# Nanobody recognition of an HPt domain-containing protein

The target is an HPt domain-containing protein from Rhodobacterales, and the sequence used here may represent a single domain of it. The site is a mostly helical surface that mixes nonpolar side chains with charged ones, many of them acidic.

Target sequence: MDRDQIEALCTDLGPHAAEDVVCRAMEELAHRLCLIEEKARRGTREELYKNLRVLAAIADQIGLASLSHVAHDVMACIELGDLVAEAATLARLARTGERSLIDIWETDAFSI

The binder is a nanobody, a single antibody domain with the recognition loops CDR1, CDR2 and CDR3.

Starting sequence: EVQLVESGGGVVQPGRSLRLSCAASGFDSFLYLIHWVRQAPGKGLEWIGWISMFGFTKYNPSLKSLVTISRDDSTNTLYLQMNSLRAEDTAIYYCARTRFGIRNRGFDYWGKGTLVTVSS

The two are predicted to dock like this:
Amino acid sequence: MDRDQIEALCTDLGPHAAEDVVCRAMEELAHRLCLIEEKARRGTREELYKNLRVLAAIADQIGLASLSHVAHDVMACIELGDLVAEAATLARLARTGERSLIDIWETDAFSI
Amino acid sequence: EVQLVESGGGVVQPGRSLRLSCAASGFDSFLYLIHWVRQAPGKGLEWIGWISMFGFTKYNPSLKSLVTISRDDSTNTLYLQMNSLRAEDTAIYYCARTRFGIRNRGFDYWGKGTLVTVSS
């Protein structure tokens, strides 16, 4: 997680507007991570892929490069049809996603 | 229906250890951090620590050497291990949750608590 990008957002928008953007992104990331787990179990592969692309876009918006990278790795596994790599990389995505949410949640820049 | 149910409290002698449990159900654990918080008689709330779904933890620095928070993935149960208990550890112990993305980072659900009494 890149704390410098969050600080740059605060500089560009002011701390209150930046907090709003980050809070909305956190909520959306959390929901997309839940949806991705659900679609991996019960959905179509097209639904799973679509949700991964949305997750990666949200992660990029707020500078979560590691999470975006893992999301693209899962998409690549789907394209190759490598089900074993896909399952392992989905597990890594979930853990990386939670780490990313915790890192943002603990950011002191928004503490009042 | 959201539930956080604490158990394992009771009367214990000083110097002993005790493990409390928090059974969590009715919500997607991925969206939340679960905290242990305590309140001694006549005192304010004291935060003990939190644990995430995948087992990341953070502790109150003043309690870190005395407590361990853990979870059992298979039962969705969280634990608070307390060692070398003292009389000042007498309190009602709660588990409570914080949702990712909320602005004020407050607790949106609390358990009923379990009483721990440390006395001779």

All structures and changes in binding described here are computed rather than measured. Residues are numbered sequentially along each chain, not by an antibody convention. Each step makes one or more replacements in the template, the best design up to that point, and is judged against it.

## 1. Serine 52 to arginine

Changing serine 52 to arginine in CDR2 gives a variant that scores below the template. The serine lies against target Glu98 and forms a hydrogen bond with it, whereas the variant cannot be placed reliably on the target. Arginine could in principle pair with a glutamate, so its length and bulk are the likelier difficulty.

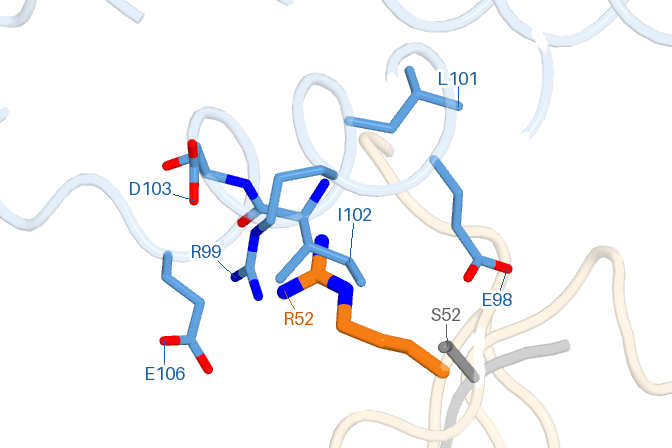
Serine 52 to arginine, overlaid on the template's pose near target Glu98 and Ile102, with the old side chain gray, the new one orange and target residues blue. Here and below, any dashes link polar atoms that lie close in one sampled model; the text goes by what most predictions agree on, which may be fewer bonds.

## 2. Phenylalanine 100 to serine

With phenylalanine 100 changed to serine in CDR3, the modelled interface deteriorates. The ring rests on a hydrophobic patch formed by target Met26, Leu101, Ile102 and Trp105. No dependable binding geometry emerges with serine, which is probably too small and polar to cover that surface.

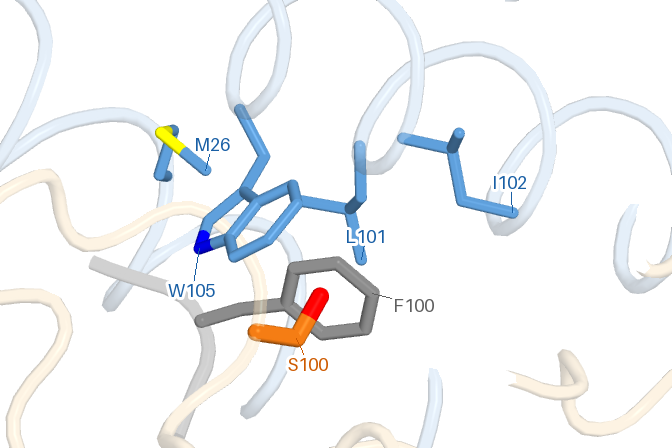
Phenylalanine 100 to serine, overlaid on the template's pose, with target Met26, Leu101, Ile102 and Trp105.

## 3. Phenylalanine 100 to arginine and glycine 101 to leucine

A variant combining phenylalanine 100 to arginine with glycine 101 to leucine is expected to be a weaker binder. In the template, Phe100 covers the hydrophobic patch while Gly101 only grazes target Cys23 and Met26. The variant's placement is uncertain. A charge on the patch could be costly, and leucine could crowd or stiffen the loop, but the effects cannot be separated.

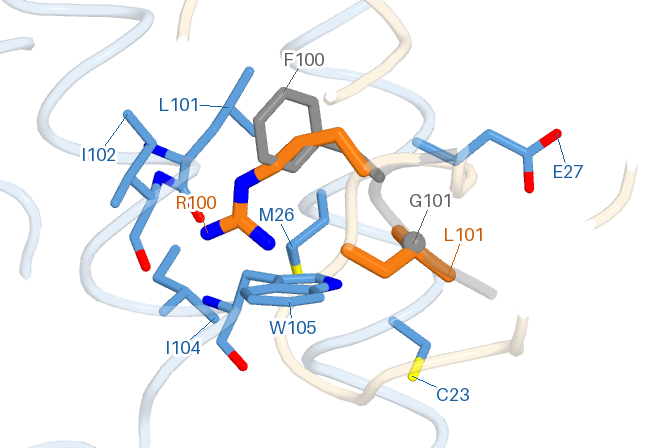
Phenylalanine 100 to arginine and glycine 101 to leucine, overlaid on the template's pose near target Cys23, Met26, Leu101 and Trp105.

## 4. Serine 52 to aspartate

The replacement of serine 52 by aspartate scores below the template. It removes the hydroxyl that bonds to target Glu98, and no convincing complex is predicted. An ionized aspartate cannot donate that hydrogen bond, and its negative charge would plausibly repel the glutamate.

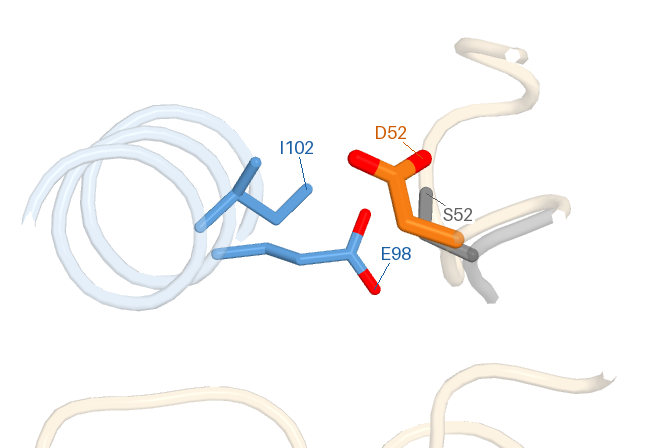
Serine 52 to aspartate, superimposed on the template's pose beside target Glu98 and Ile102.

## 5. Leucine 31 to phenylalanine

Weaker binding is expected when CDR1 carries the replacement of leucine 31 by phenylalanine. The leucine sits against target Ala30, but the new ring's contacts cannot be assigned with confidence. Both side chains are hydrophobic, which suggests that size or shape matters against this part of the helix.

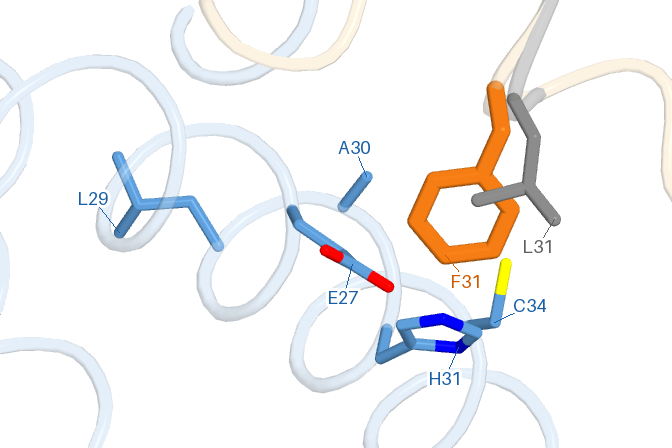
Leucine 31 to phenylalanine, overlaid on the template's pose near target Glu27, Ala30 and Cys34.

## 6. Threonine 98 to arginine

The modelled interface deteriorates on changing threonine 98 to arginine in CDR3. Threonine contacts target Trp105, while the arginine variant has no well-defined position on the target. Although arginine can stack on a tryptophan ring, it may lack room here, since binder Leu33, Trp50, Phe100 and Arg105 already touch the same residue.

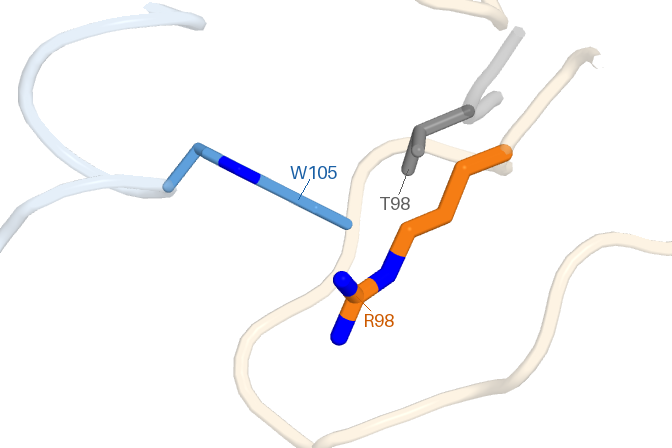
Threonine 98 to arginine, shown with target Trp105.

## 7. Serine 52 to threonine

Changing serine 52 to threonine yields a design expected to bind more weakly. Threonine retains a hydroxyl, but the prediction is too uncertain to show whether the bond to target Glu98 survives. Its extra methyl group may crowd the contact or turn the hydroxyl away, so the functional group alone appears insufficient.

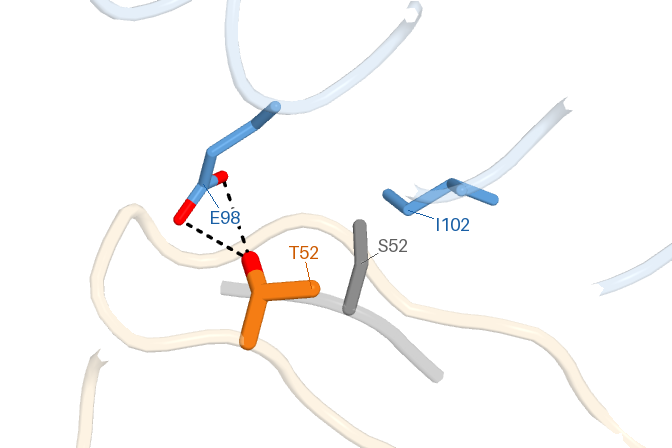
Serine 52 to threonine beside target Glu98 and Ile102.

## 8. Arginine 103 to leucine

With arginine 103 changed to leucine in CDR3, the design scores below the template. Arginine forms a salt bridge with target Asp20, which leucine cannot do, and the variant finds no trustworthy docking arrangement. Loss of the charge pair beside the target's acidic Glu19 and Asp20 is a reasonable explanation.

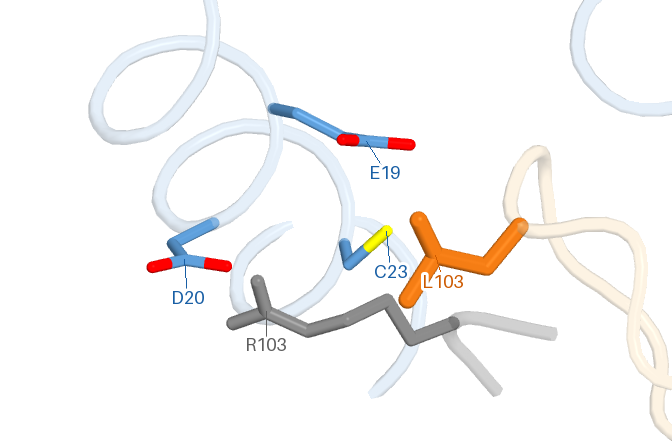
Arginine 103 to leucine, with target Glu19, Asp20 and Cys23.

## 9. Serine 52 to glycine

On changing serine 52 to glycine, the modelled interface deteriorates. No side chain remains to meet target Glu98, and the binder's orientation is unresolved. Crowding cannot be blamed, so the result suggests that serine makes a contribution of its own, through its hydrogen bond or by keeping the loop less flexible.

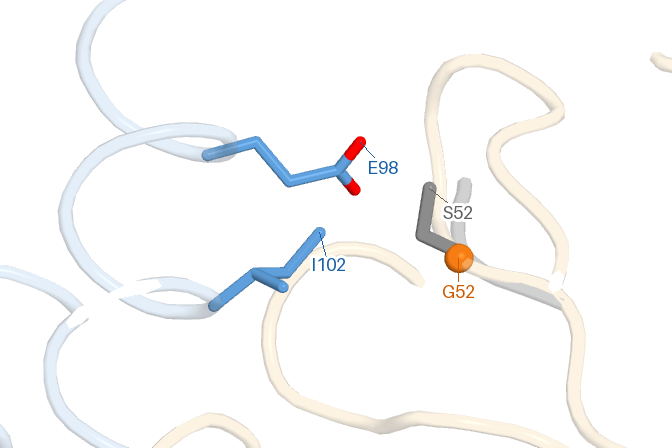
Serine 52 to glycine, overlaid on the template's pose next to target Glu98 and Ile102.

## 10. Leucine 33 to valine

The replacement of binder leucine 33 by valine is expected to make a weaker binder. This CDR1 leucine reaches target Ile102 and Trp105, whereas the variant gives no reliable picture of its contacts. Valine is shorter and branches closer to the backbone, so it may leave a gap. The starting design remains the template.

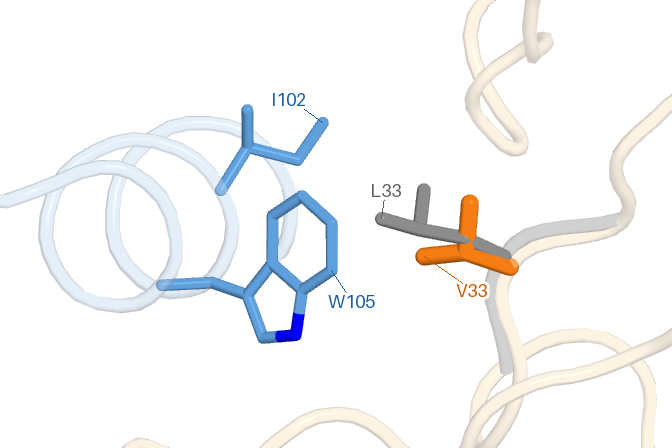
Leucine 33 to valine, superimposed on the template's pose with target Ile102 and Trp105.

## 11. Phenylalanine 30 to leucine and arginine 103 to lysine

Together, phenylalanine 30 to leucine and arginine 103 to lysine score about level with the template. In CDR1, Phe30 touches target Cys34 and Ala94, while Leu30 touches target Leu33 and Cys34. Lys103 preserves the salt bridge to target Asp20 and also lies against Glu19 and Cys23.

Each replacement conserves the character of its contact, which may explain the tolerance, although opposing effects could also cancel. Neither is carried forward.

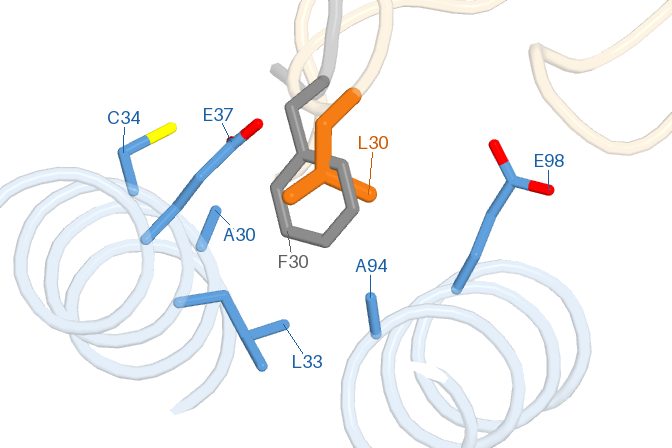
Phenylalanine 30 to leucine among target Leu33, Cys34 and Ala94.

## 12. Phenylalanine 100 to methionine

Changing phenylalanine 100 to methionine gives a variant that scores above the template. The ring contacts target Met26, Leu101, Ile102 and Trp105, while methionine packs against only Leu101 and Ile102, so the contacts alone do not explain the gain. A flexible nonpolar chain may fit the patch more comfortably, while supplying hydrophobic character that serine and arginine lack. The Met100 design becomes the template.

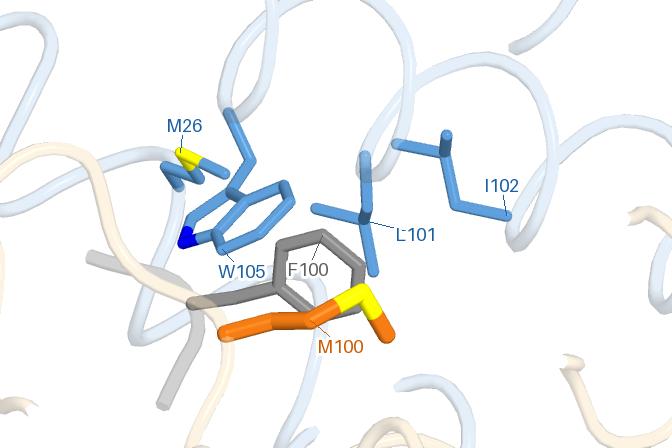
Phenylalanine 100 to methionine, with target Met26, Leu101, Ile102 and Trp105.

## 13. Phenylalanine 54 to tryptophan

With phenylalanine 54 changed to tryptophan in CDR2, the modelled interface deteriorates sharply. Phe54 rests against target Ala94, Arg95 and Glu98, and its backbone forms a hydrogen bond to Glu98. The variant cannot be positioned with confidence. Its larger ring system may push the loop off the helix, disturbing both packing and hydrogen bonding.

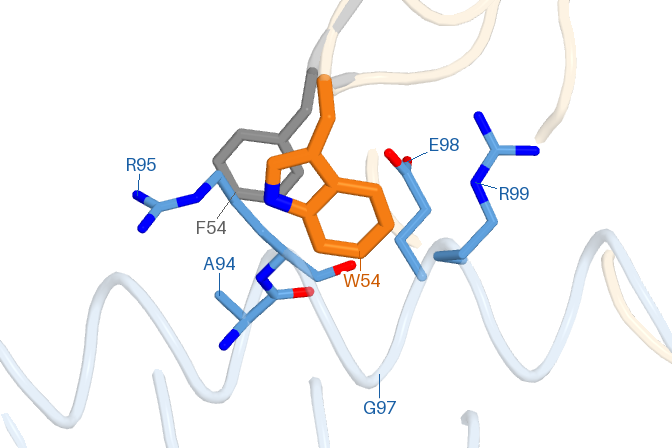
Phenylalanine 54 to tryptophan, overlaid on the template's pose near target Ala94, Arg95 and Glu98.

## 14. Glycine 101 to aspartate

The replacement of glycine 101 by aspartate in CDR3 is expected to make a much stronger binder. Local contacts offer little explanation: glycine brushes target Met26 and Trp105 in this template, and aspartate only skims Cys23 and Trp105.

The new packing appears in CDR1, where binder Phe30 gains target Ala30 and Glu37, and binder Leu31 gains target Glu27. Aspartate may restrict CDR3 in a way that seats the whole nanobody better, though this is an inference. Asp101 joins Met100 in the template.

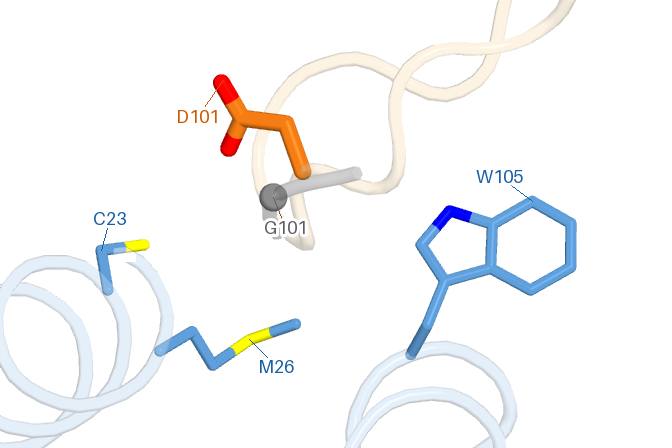
Glycine 101 to aspartate near target Cys23, Met26 and Trp105.

## 15. Serine 52 to glutamate

A variant with serine 52 changed to glutamate scores below the template. The nanobody adopts a different pose, in which Glu52 forms a hydrogen bond to target Gln61 in place of serine's bond to Glu98. A longer, negatively charged side chain is probably unsuited to the original position. A new hydrogen bond is no assurance of improvement when the binder has to move to make it.

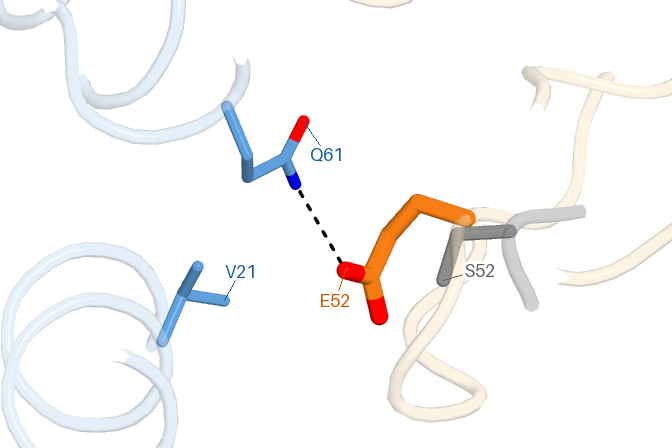
Serine 52 to glutamate, with the template laid onto the new pose near target Val21 and Gln61.

## 16. Phenylalanine 30 to histidine

Changing phenylalanine 30 to histidine puts the score far below the template's. Phe30 by now lies against target Ala30, Leu33, Cys34, Glu37, Ala94 and Glu98, whereas no credible arrangement is found with histidine. The smaller, more polar ring probably matches this surface poorly. Since leucine is tolerated in the paired replacement of step 11, albeit in an earlier template, hydrophobicity may matter more than aromaticity.

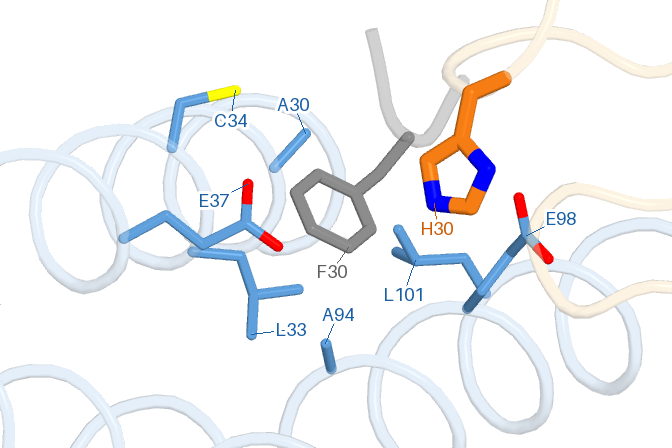
Phenylalanine 30 to histidine, overlaid on the template's pose among target Ala30, Leu33, Cys34, Glu37 and Ala94.

## 17. Methionine 53 to lysine and phenylalanine 54 to leucine

When methionine 53 to lysine is combined with phenylalanine 54 to leucine, the modelled interface improves. Lys53 keeps methionine's backbone hydrogen bond to target Glu98 and adds a salt bridge to target Glu37. Leu54 retains the packing against target Ala94, Arg95 and Glu98 and the backbone bond to Glu98, but loses one that Phe54 makes to Arg95 in this template.

The new charge pair is a plausible source of the gain, as is a better fit of the smaller leucine, but neither replacement is tested alone. Both are kept.

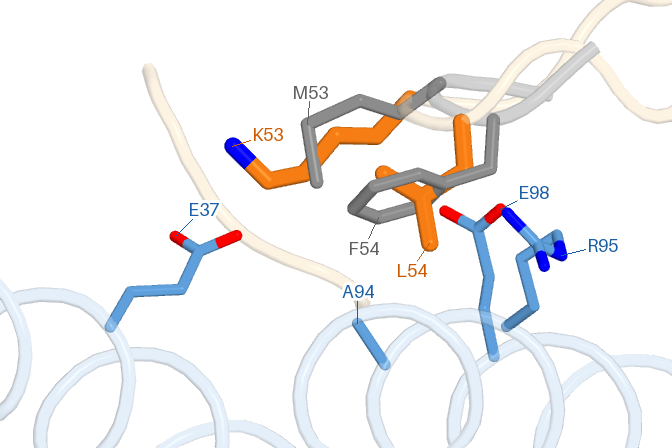
Methionine 53 to lysine and phenylalanine 54 to leucine, with target Glu37, Ala94, Arg95 and Glu98.

## The resulting design

The design from step 17 is the best of the series. It carries Lys53, Leu54, Met100 and Asp101, and is expected to be a much stronger binder than the starting nanobody.

Final sequence: EVQLVESGGGVVQPGRSLRLSCAASGFDSFLYLIHWVRQAPGKGLEWIGWISKLGFTKYNPSLKSLVTISRDDSTNTLYLQMNSLRAEDTAIYYCARTRMDIRNRGFDYWGKGTLVTVSS

Its interface is predicted with confidence. In this model binder Met100 reaches target Trp105 as well as Leu101 and Ile102, and the binder's own Ile102 lies against target Glu19, Val22, Cys23, Ile104 and Phe110.

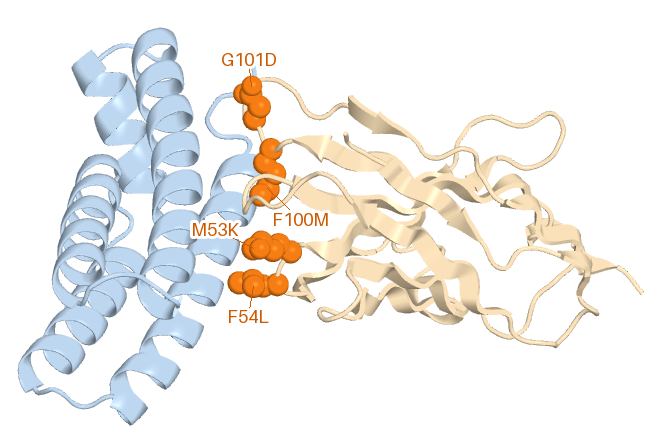
The whole final complex, with the target pale blue, the binder pale orange and the side chains that differ from the start as orange spheres.

## What this target asks of a binder

The predictions favor closely fitted nonpolar side chains over target Leu101, Ile102 and Trp105. Methionine is the best residue tried at binder position 100, and leucine is preferred to valine at 33, with a compact threonine alongside at 98. Around target Ala30, Cys34 and Ala94, they favor a sizeable hydrophobic residue at binder position 30, leucine at 31, and leucine or phenylalanine at 54.

Target Glu98 appears to be the polar anchor, held by binder Ser52 and the backbone of positions 53 and 54. Serine outscores every alternative tried, whether larger, smaller or charged. Other acidic residues are met by positive side chains: binder Lys53 pairs with target Glu37, Lys58 with Glu106, Arg99 with Glu27, and Arg103 with Asp20. Lysine also makes the last of these bridges, while positions 58 and 99 are untested. Aspartate is strongly favored over glycine at binder position 101, apparently for an indirect reason.

The predictions argue against polar residues at binder positions 30 and 100, added bulk at 31, 52, 54 and 98, and loss of the positive charge at 103. Opposite charge is favored only where the side chain also appears to fit.